Substitutions in an antibody Fv against a winged helix-turn-helix regulator

The site on this winged helix-turn-helix transcriptional regulator from Alicyclobacillus posed a problem of mixed chemistry. Arginines lay among acidic residues and exposed nonpolar side chains, so a binder had to pair charges and cover hydrophobic surface in close quarters. The structures and outcomes described here were all computed, so they are predictions of binding rather than measurements.

Target sequence: MMAAKQTALSERQLDVLNCIKEHVQANGYPPTTREIGEILNMKSTSTVHQHLGRLRDKGYVDWIDGAPRTLRIVK

Starting Fv: VH: EVKLEESGGGLVQPGGSMKLSCAASGFDIDDYVMDWVRQSPEKGLEWVAEILNEEGGYATNYAESVKGRFTISRDDSRSVVYLQMNNLKPEDTGIYYCTGIQFFYWGQGTTLTVSS VL: DIVLTQSPASLAVSLGQRATISCRASESVSHGKLILLNWFQQKAGQPPKFLIYAASKLRSGVPARFSGSGSGTDFSLIIHPVEEDDTAVYFCQQLLRLPLTFGGGTKLEIK

Backbone model:
Amino acid sequence: MMAAKQTALSERQLDVLNCIKEHVQANGYPPTTREIGEILNMKSTSTVHQHLGRLRDKGYVDWIDGAPRTLRIVK
Amino acid sequence: EVKLEESGGGLVQPGGSMKLSCAASGFDIDDYVMDWVRQSPEKGLEWVAEILNEEGGYATNYAESVKGRFTISRDDSRSVVYLQMNNLKPEDTGIYYCTGIQFFYWGQGTTLTVSS
Amino acid sequence: DIVLTQSPASLAVSLGQRATISCRASESVSHGKLILLNWFQQKAGQPPKFLIYAASKLRSGVPARFSGSGSGTDFSLIIHPVEEDDTAVYFCQQLLRLPLTFGGGTKLEIK
């Protein structure tokens, strides 16, 4: 069941956000899109990018387009 | 254990060439952008070059001071990053560090001295 | 190019006291809530060691006596309480725009 407190996020979007949070906590740096896909068993990095785009639109993460190592949790 | 080991530095005369290598172990470099950063007493830490991974189209970017003279490259199957340096100048003197995983890991550095 | 100016160039702090190191950027290194400023520690004879990303987020394993703050153009690294092991040069770095740039460094000594 999706948590009502994060009502703007789907279950998979919440999974991606938590994956980023947990990876940062364990390793000290954000995961790559490939690492997110591997951890969450997603078919492709383009699927990961779609979820990241939704998270960005809702203000949870951000990055600079064309700058691959700038992904951050911002909320 | 993540490890980056630079090699190939030394003494070279102005106008000469040198190729640096960075051997990576303990992680898969094909997931990451890799960079060279140099350090000298006069200029401190100075970003030199980056090379993106396959997702980034292996794009390269350079500091203006080295553009056209330096070439960064990578061989992901061997887990190595290179820096080809041509037409070397005294101002290129410094310690050259290989760095990756968003600057979280650095090698020990290899020293380049460009002097007559 | 975004110029990062650190101050002071050096400071000496008594064991157990507070050290404050400033980094000022010539342009904002924030983009909305995204802050692209890192801090590094470099001990003599060693490469830089990553401490803080996003101005204030500690790398795993960095002691809690390190903290960072700031946004836009003005940033601080605070070490409290200062310990003997903290003798080093500290650098800030911006990741917002190429060329990536570093501050000139601040040398911390324990007096």

The prefixes H: and L: mark the antibody's heavy and light chains, and residues without a prefix belong to the target. Numbering is sequential along each chain.

In the starting model, H:Asp28, H:Asp30 and H:Asp31 formed salt bridges with Arg34. H:Asp35 and H:Glu50 paired with Arg69, while CDR-H3 lay against that arginine and Tyr29. The light chain covered Ile64 and its surroundings, largely with leucines. Each mutant was made from the template, meaning the best design up to that point.

1. L:K33V + L:Y53W + L:S60T ranked lower than the starting template. L:Lys33 in CDR-L1 had rested on Val74 and the framework residue L:Tyr53 on Arg72, while L:Ser60 in CDR-L2 only grazed the stretch from Gln25 to Gly28. The mutant could not be placed reliably, so its contacts were unknown. The larger indole may have fitted poorly beside Arg72, but that substitution was not tested alone.

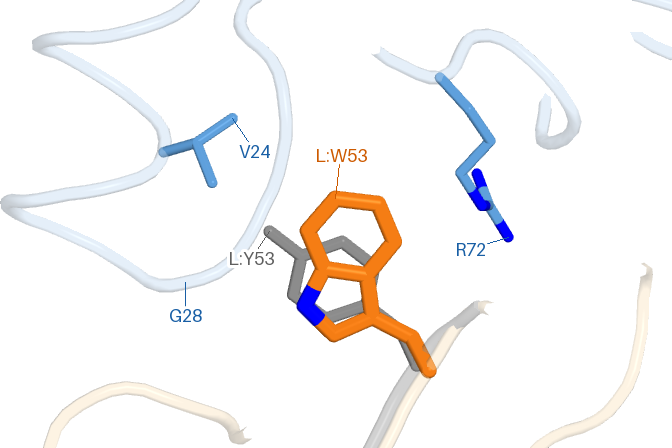
L:Y53W is shown with Val24, Gly28 and Arg72, with the old side chain in gray, the new one in orange and target residues in blue. In every panel, a dashed line is a polar contact in that particular model; the description keeps to bonds found in a majority of the models.

2. H:Y32E + L:S60R + L:L100Y was predicted to impair binding and was dropped. H:Tyr32 in CDR-H1 had leaned on Thr32 and hydrogen-bonded to Glu35, whereas L:Ser60 and the CDR-L3 residue L:Leu100 made only marginal contact. No dependable complex emerged. Replacing the phenol with a carboxylate near Glu35 could have turned a hydrogen bond into repulsion, although either enlarged light-chain residue might also have interfered.

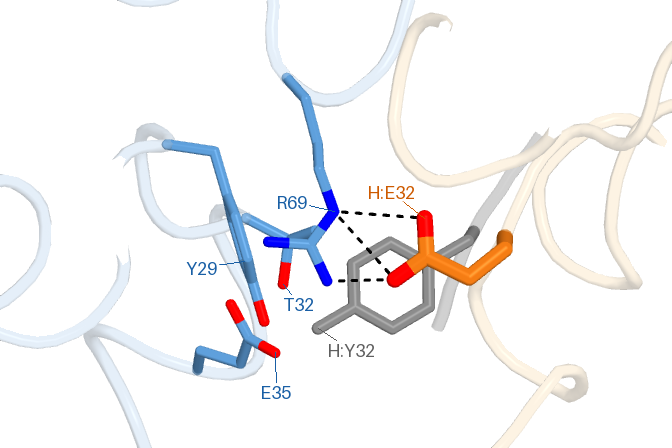
H:Y32E is shown with Tyr29, Thr32, Glu35 and Arg69.

3. With L:Y53R + L:S60V, predicted affinity was lower, and the starting design remained the template. The binding mode was again unresolved, but arginine at L:53 would have put a positive charge where an aromatic ring had met Arg72. Both replacements of L:Tyr53 came with a change at L:Ser60, so the two positions could not be judged separately.

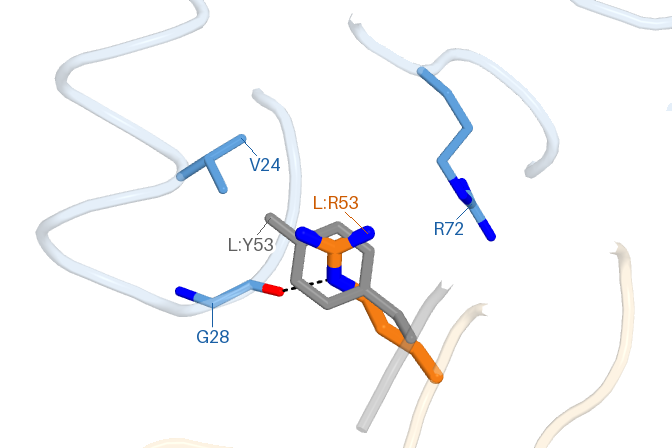
L:Y53R is shown with Val24, Gly28 and Arg72.

4. H:G56Y + L:G32R ranked higher and became the template. Neither glycine had made a lasting contact. Now H:Tyr56 in CDR-H2 lay against Pro68, a common pairing of aromatic and proline rings, and L:Arg32 in CDR-L1 formed a salt bridge with Asp62. Together these additions apparently outweighed the approach of the new arginine to the similarly charged Arg56.

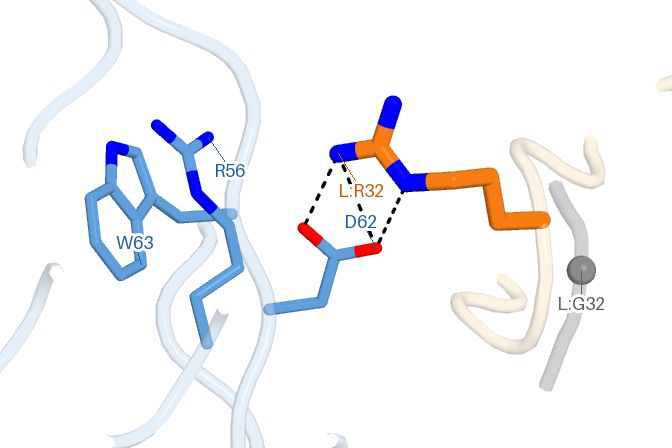
L:G32R is shown with Arg56, Asp62 and Trp63.

5. L:R32L + L:L95R + L:L96I was predicted to be strongly deleterious and was discarded. Leucine at L:32 could not keep the salt bridge to Asp62. In CDR-L3, L:Leu95 had brushed Thr70 and Arg72, an unpromising setting for another positive charge, and L:Leu96 had covered Ile64, where a β-branched replacement might fit differently. Without a trustworthy model of the complex, these explanations remained inferences.

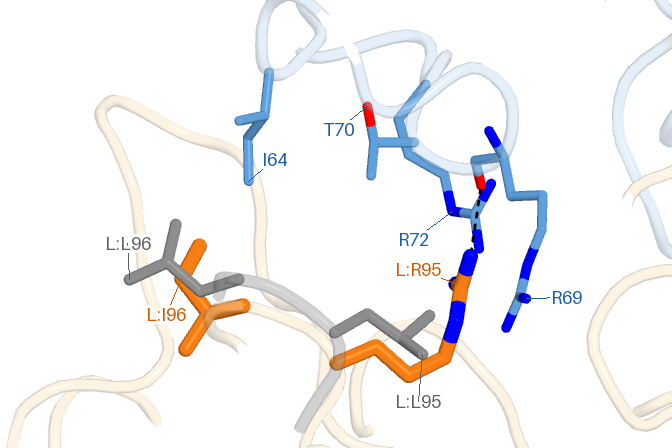
L:L95R and L:L96I are shown with Ile64, Arg69, Thr70 and Arg72.

6. H:D28N + H:D30E + L:L95I was predicted to improve binding, and all three were carried forward. In CDR-H1, H:Glu30 kept the salt bridge to Arg34 and also lay against that side chain, plausibly thanks to its extra methylene, though it came near Glu38. H:Asp28 had no persistent contact in this template, and neither did the asparagine. L:Ile95 only skimmed Arg69, Thr70 and Arg72. The glutamate offered the most visible explanation, but its effect was not isolated.

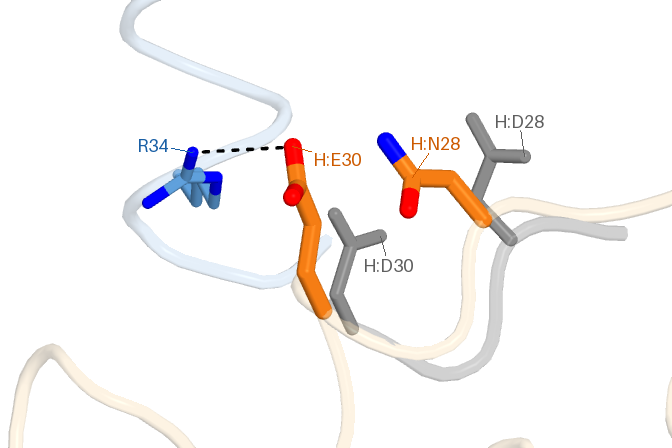
H:D30E and H:D28N are shown with Arg34.

7. H:D35H + L:L96R + L:L100Y ranked far lower, leaving the template unchanged. The histidine removed one of the carboxylates paired with Arg69, the arginine put a charge where leucine had covered Ile64, and the tyrosine added bulk near Arg69. No reliable arrangement was found for this mutant, which may have disturbed charged and nonpolar contacts at once.

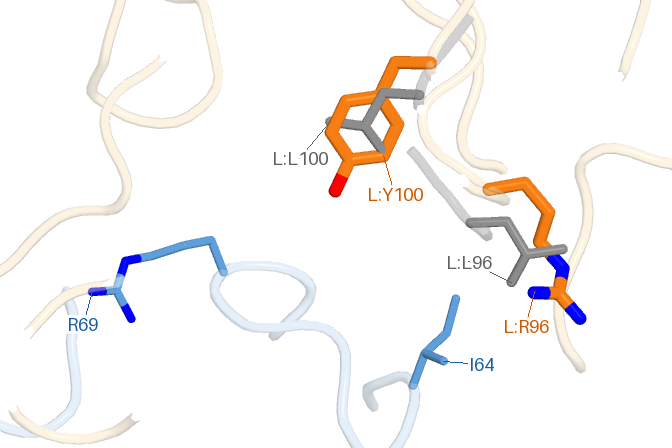
L:L96R and L:L100Y are shown with Ile64 and Arg69.

8. For H:F103L + L:L34D, predicted affinity was much lower, and neither substitution was kept. H:Phe103 in CDR-H3 had pressed against Arg69, while L:Leu34 in CDR-L1 had nestled among Asp62, Trp63, Ile64 and Arg72. The new contacts could not be established. Leucine lacks an aromatic face to offer the arginine, and aspartate would probably have lost nonpolar packing while bringing its charge close to Asp62.

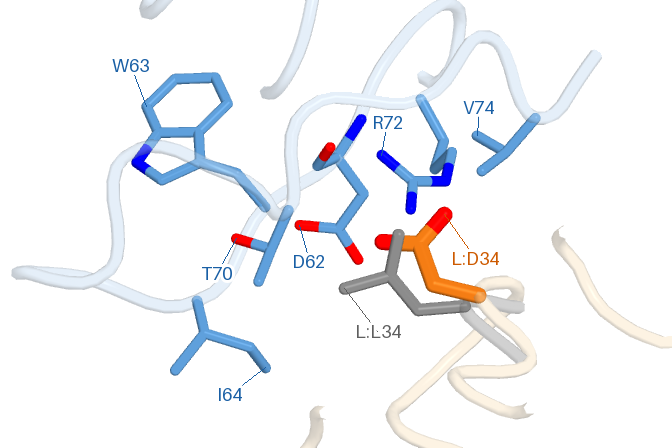
L:L34D is shown with Asp62, Trp63, Ile64, Thr70, Arg72 and Val74, with the mutant superimposed on the template's pose.

9. H:D31E + L:L34D was predicted to impair binding severely and was also set aside. H:Asp31 had paired with Arg34 close to Glu35 and Glu38, so a longer acid was not necessarily harmless. This complex was likewise too uncertain to read. With L:L34D common to two large losses, suspicion fell chiefly on the charge introduced beside Trp63 and Ile64.

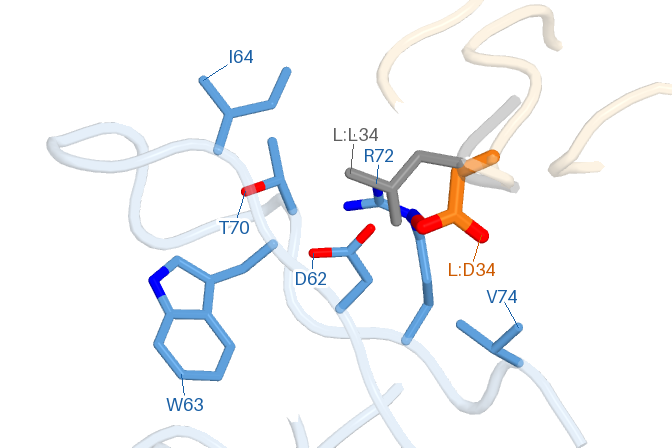
L:L34D is shown with Asp62, Trp63, Ile64, Thr70, Arg72 and Val74.

10. H:E30D + H:Y56G + L:R32G, which restored three starting residues, ranked far below the template and was not retained. Their respective contacts with Arg34, Pro68 and Asp62 disappeared, and H:Glu55 lost its contact with Thr45. This supported the value of the three longer side chains as a group, without showing that each was needed.

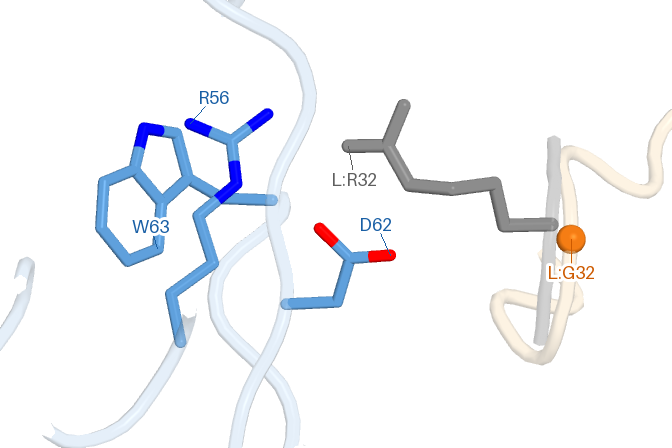
L:R32G is shown with Arg56, Asp62 and Trp63.

11. H:Y56G + H:Q102Y was predicted to be beneficial and became the template. In CDR-H3, H:Gln102 had touched Arg69 and hydrogen-bonded to the Pro30 backbone. The tyrosine gave up that bond but fitted against Tyr29, Pro30 and Arg69, and L:Ile95 now met Arg69 too. Elsewhere, H:Glu30 and H:Asp31 were no longer close to Glu38, and H:Tyr32 lost its hydrogen bond to Glu35. Since the glycine surrendered a contact with Pro68, the broader packing of H:Tyr102 seemed the likelier source of the gain.

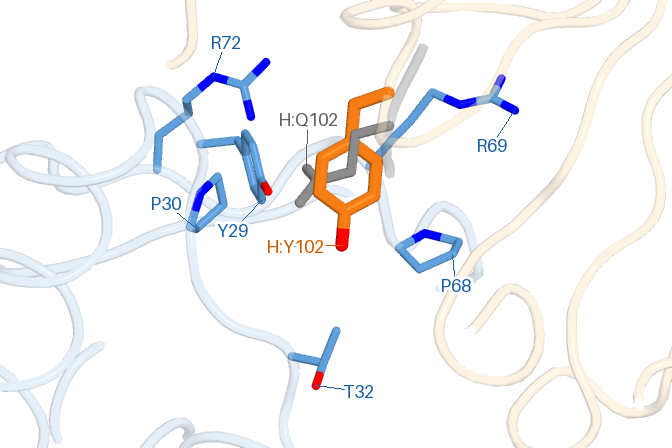
H:Q102Y is shown with Tyr29, Pro30, Thr32, Pro68, Arg69 and Arg72.

12. H:Y32L + H:I101T + L:K33W had far lower predicted affinity, so the template stood. H:Leu32 scarcely reached Thr32, and H:Thr101 in CDR-H3 still met Tyr29 but with a smaller, more polar side chain. L:Trp33 kept the Val74 contact and added Gly59. Other contacts appeared, including H:Tyr105 with Tyr29, while L:Ile95 lost its packing against Arg69. Poorer coverage by the two heavy-chain replacements may have outweighed the additions, though the loss of the lysine could also have mattered.

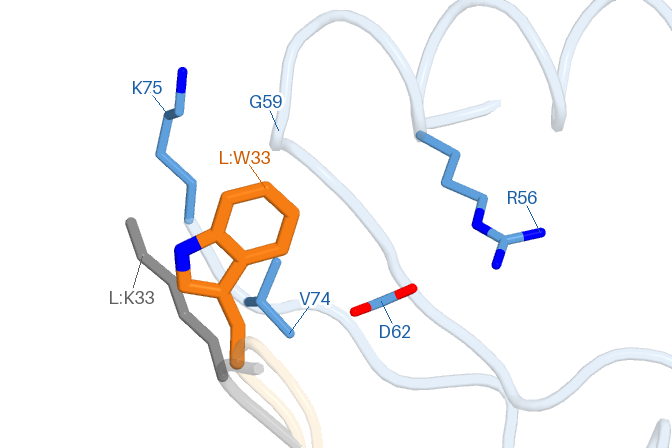
L:K33W is shown with Arg56, Gly59, Asp62, Val74 and Lys75.

13. H:G56Y + L:H31Y was predicted to be roughly neutral and was not adopted. H:Tyr56 lay across Gly66 and Pro68, and H:Asp31 gained a contact with Thr32. In CDR-L1, L:Tyr31 rested on Ile64 as the histidine had. Either the added contacts were worth little or the two substitutions offset one another.

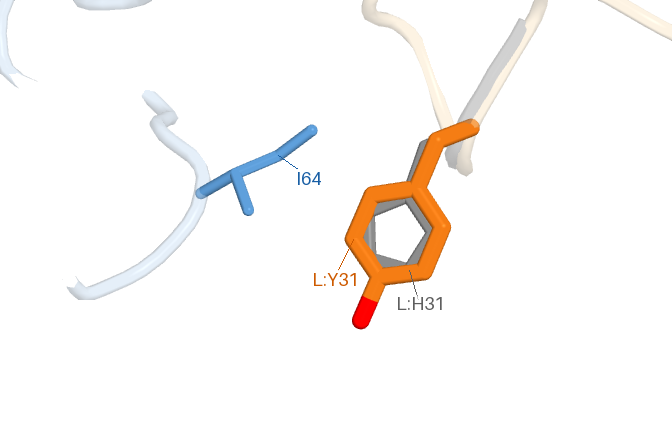
L:H31Y is shown with Ile64.

14. H:G56Y + H:G57D + L:K33R ranked higher and was taken as the template. H:Tyr56 again covered Gly66 and Pro68, its neighbour H:Asp57 found no stable partner on the target, and L:Arg33 met Val74 as the lysine had. The same tyrosine had appeared in the neutral mutant 13, so the contacts did not explain the difference. Altered loop conformation or electrostatics remained possible.

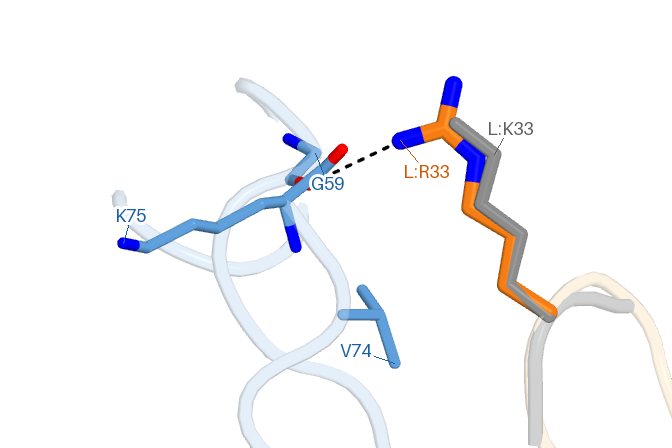
L:K33R is shown with Gly59, Val74 and Lys75.

15. H:E55I + H:I101P + H:F103Y was predicted to be highly deleterious and was rejected. H:Glu55 in CDR-H2 had hydrogen-bonded to Thr33 and His49, which an isoleucine side chain could not do. H:Pro101 still touched Tyr29 but may have strained CDR-H3. H:Tyr103 gained a hydrogen bond to Arg69, yet L:Ile95 lost its packing on Arg69 and L:Leu96 its hold on Ile64. The new bond, and another from L:Arg32 to the Trp63 backbone, apparently did not compensate.

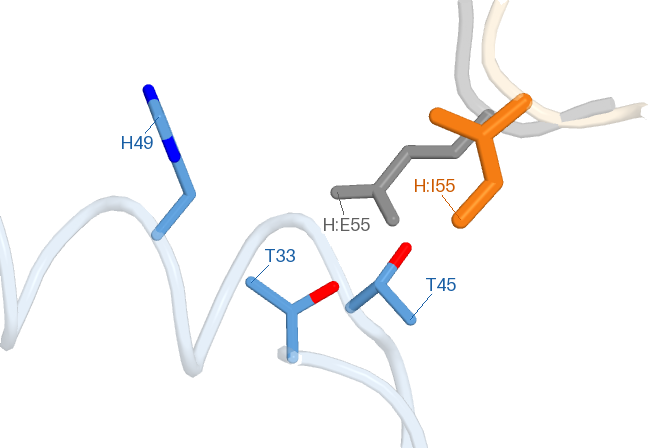
H:E55I is shown with Thr33, Thr45 and His49.

16. With H:Y32F + H:L52F + L:L36M, predicted affinity was much lower, and the template was retained. H:Phe32 stayed on Thr32, and H:Phe52 in CDR-H2 met Pro68 more fully than the leucine had. In CDR-L1, L:Met36 kept Thr70 but exchanged Ile64 for Arg72. Contacts of H:Tyr56 with Gly66 and L:Ile95 with Arg69 were lost, while L:Arg33 gained a hydrogen bond to the Val74 backbone and L:Tyr53 reached Gly28. Reduced coverage of Ile64 and Arg69 may have contributed, but these mixed changes did not clearly account for so large a drop.

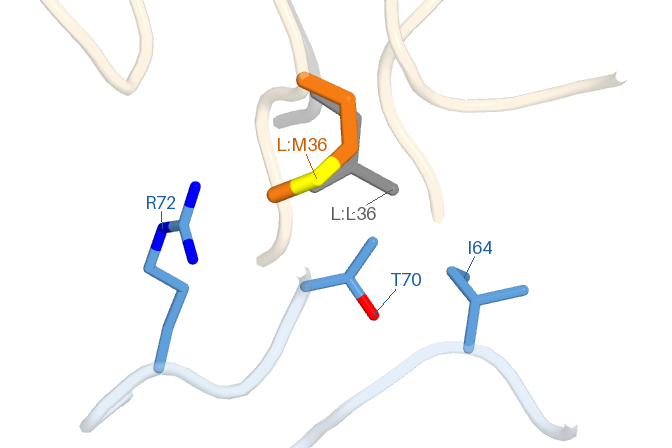
L:L36M is shown with Ile64, Thr70 and Arg72.

The best design overall was mutant 14, which differed from the start by H:D28N + H:D30E + H:G56Y + H:G57D + H:Q102Y + L:G32R + L:K33R + L:L95I. It ranked far higher than the starting Fv, and its interface was predicted with moderate confidence.

Final Fv: VH: EVKLEESGGGLVQPGGSMKLSCAASGFNIEDYVMDWVRQSPEKGLEWVAEILNEEYDYATNYAESVKGRFTISRDDSRSVVYLQMNNLKPEDTGIYYCTGIYFFYWGQGTTLTVSS VL: DIVLTQSPASLAVSLGQRATISCRASESVSHRRLILLNWFQQKAGQPPKFLIYAASKLRSGVPARFSGSGSGTDFSLIIHPVEEDDTAVYFCQQILRLPLTFGGGTKLEIK

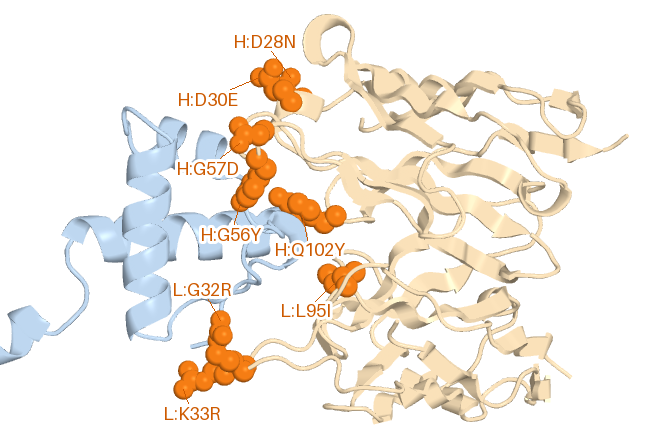
The final complex is shown with the target in pale blue, the Fv in pale orange and the side chains that differ from the start as orange spheres.

On the heavy chain, the predictions favored surrounding Arg69 with carboxylates at H:35 and H:50 and aromatic rings at H:102 and H:103, while H:Ile101, H:Tyr102 and H:Phe104 covered Tyr29. The preferred design also had an acid at H:31 for Arg34, tyrosine at H:32 for Thr32, and glutamate at H:55 for Thr33 and His49. H:Tyr56 added coverage of Pro68, but its separate value was uncertain, as was that of H:Glu30, which was not among the final contacts.

On the light chain, the predictions favored arginine at L:32 opposite Asp62, a long basic side chain at L:33 along Val74, and tyrosine at L:53 against Arg72. They also favored leucines at L:34, L:36 and L:96 around Ile64, and isoleucine at L:95 beside Arg69. Although substitutions were always tested in combination, the lower-ranked mutants argued against putting charges into the nonpolar patch around Ile64, removing the acidic partners of Arg69 or His49, or trading the packing on Ile64 and Arg69 for extra contacts elsewhere.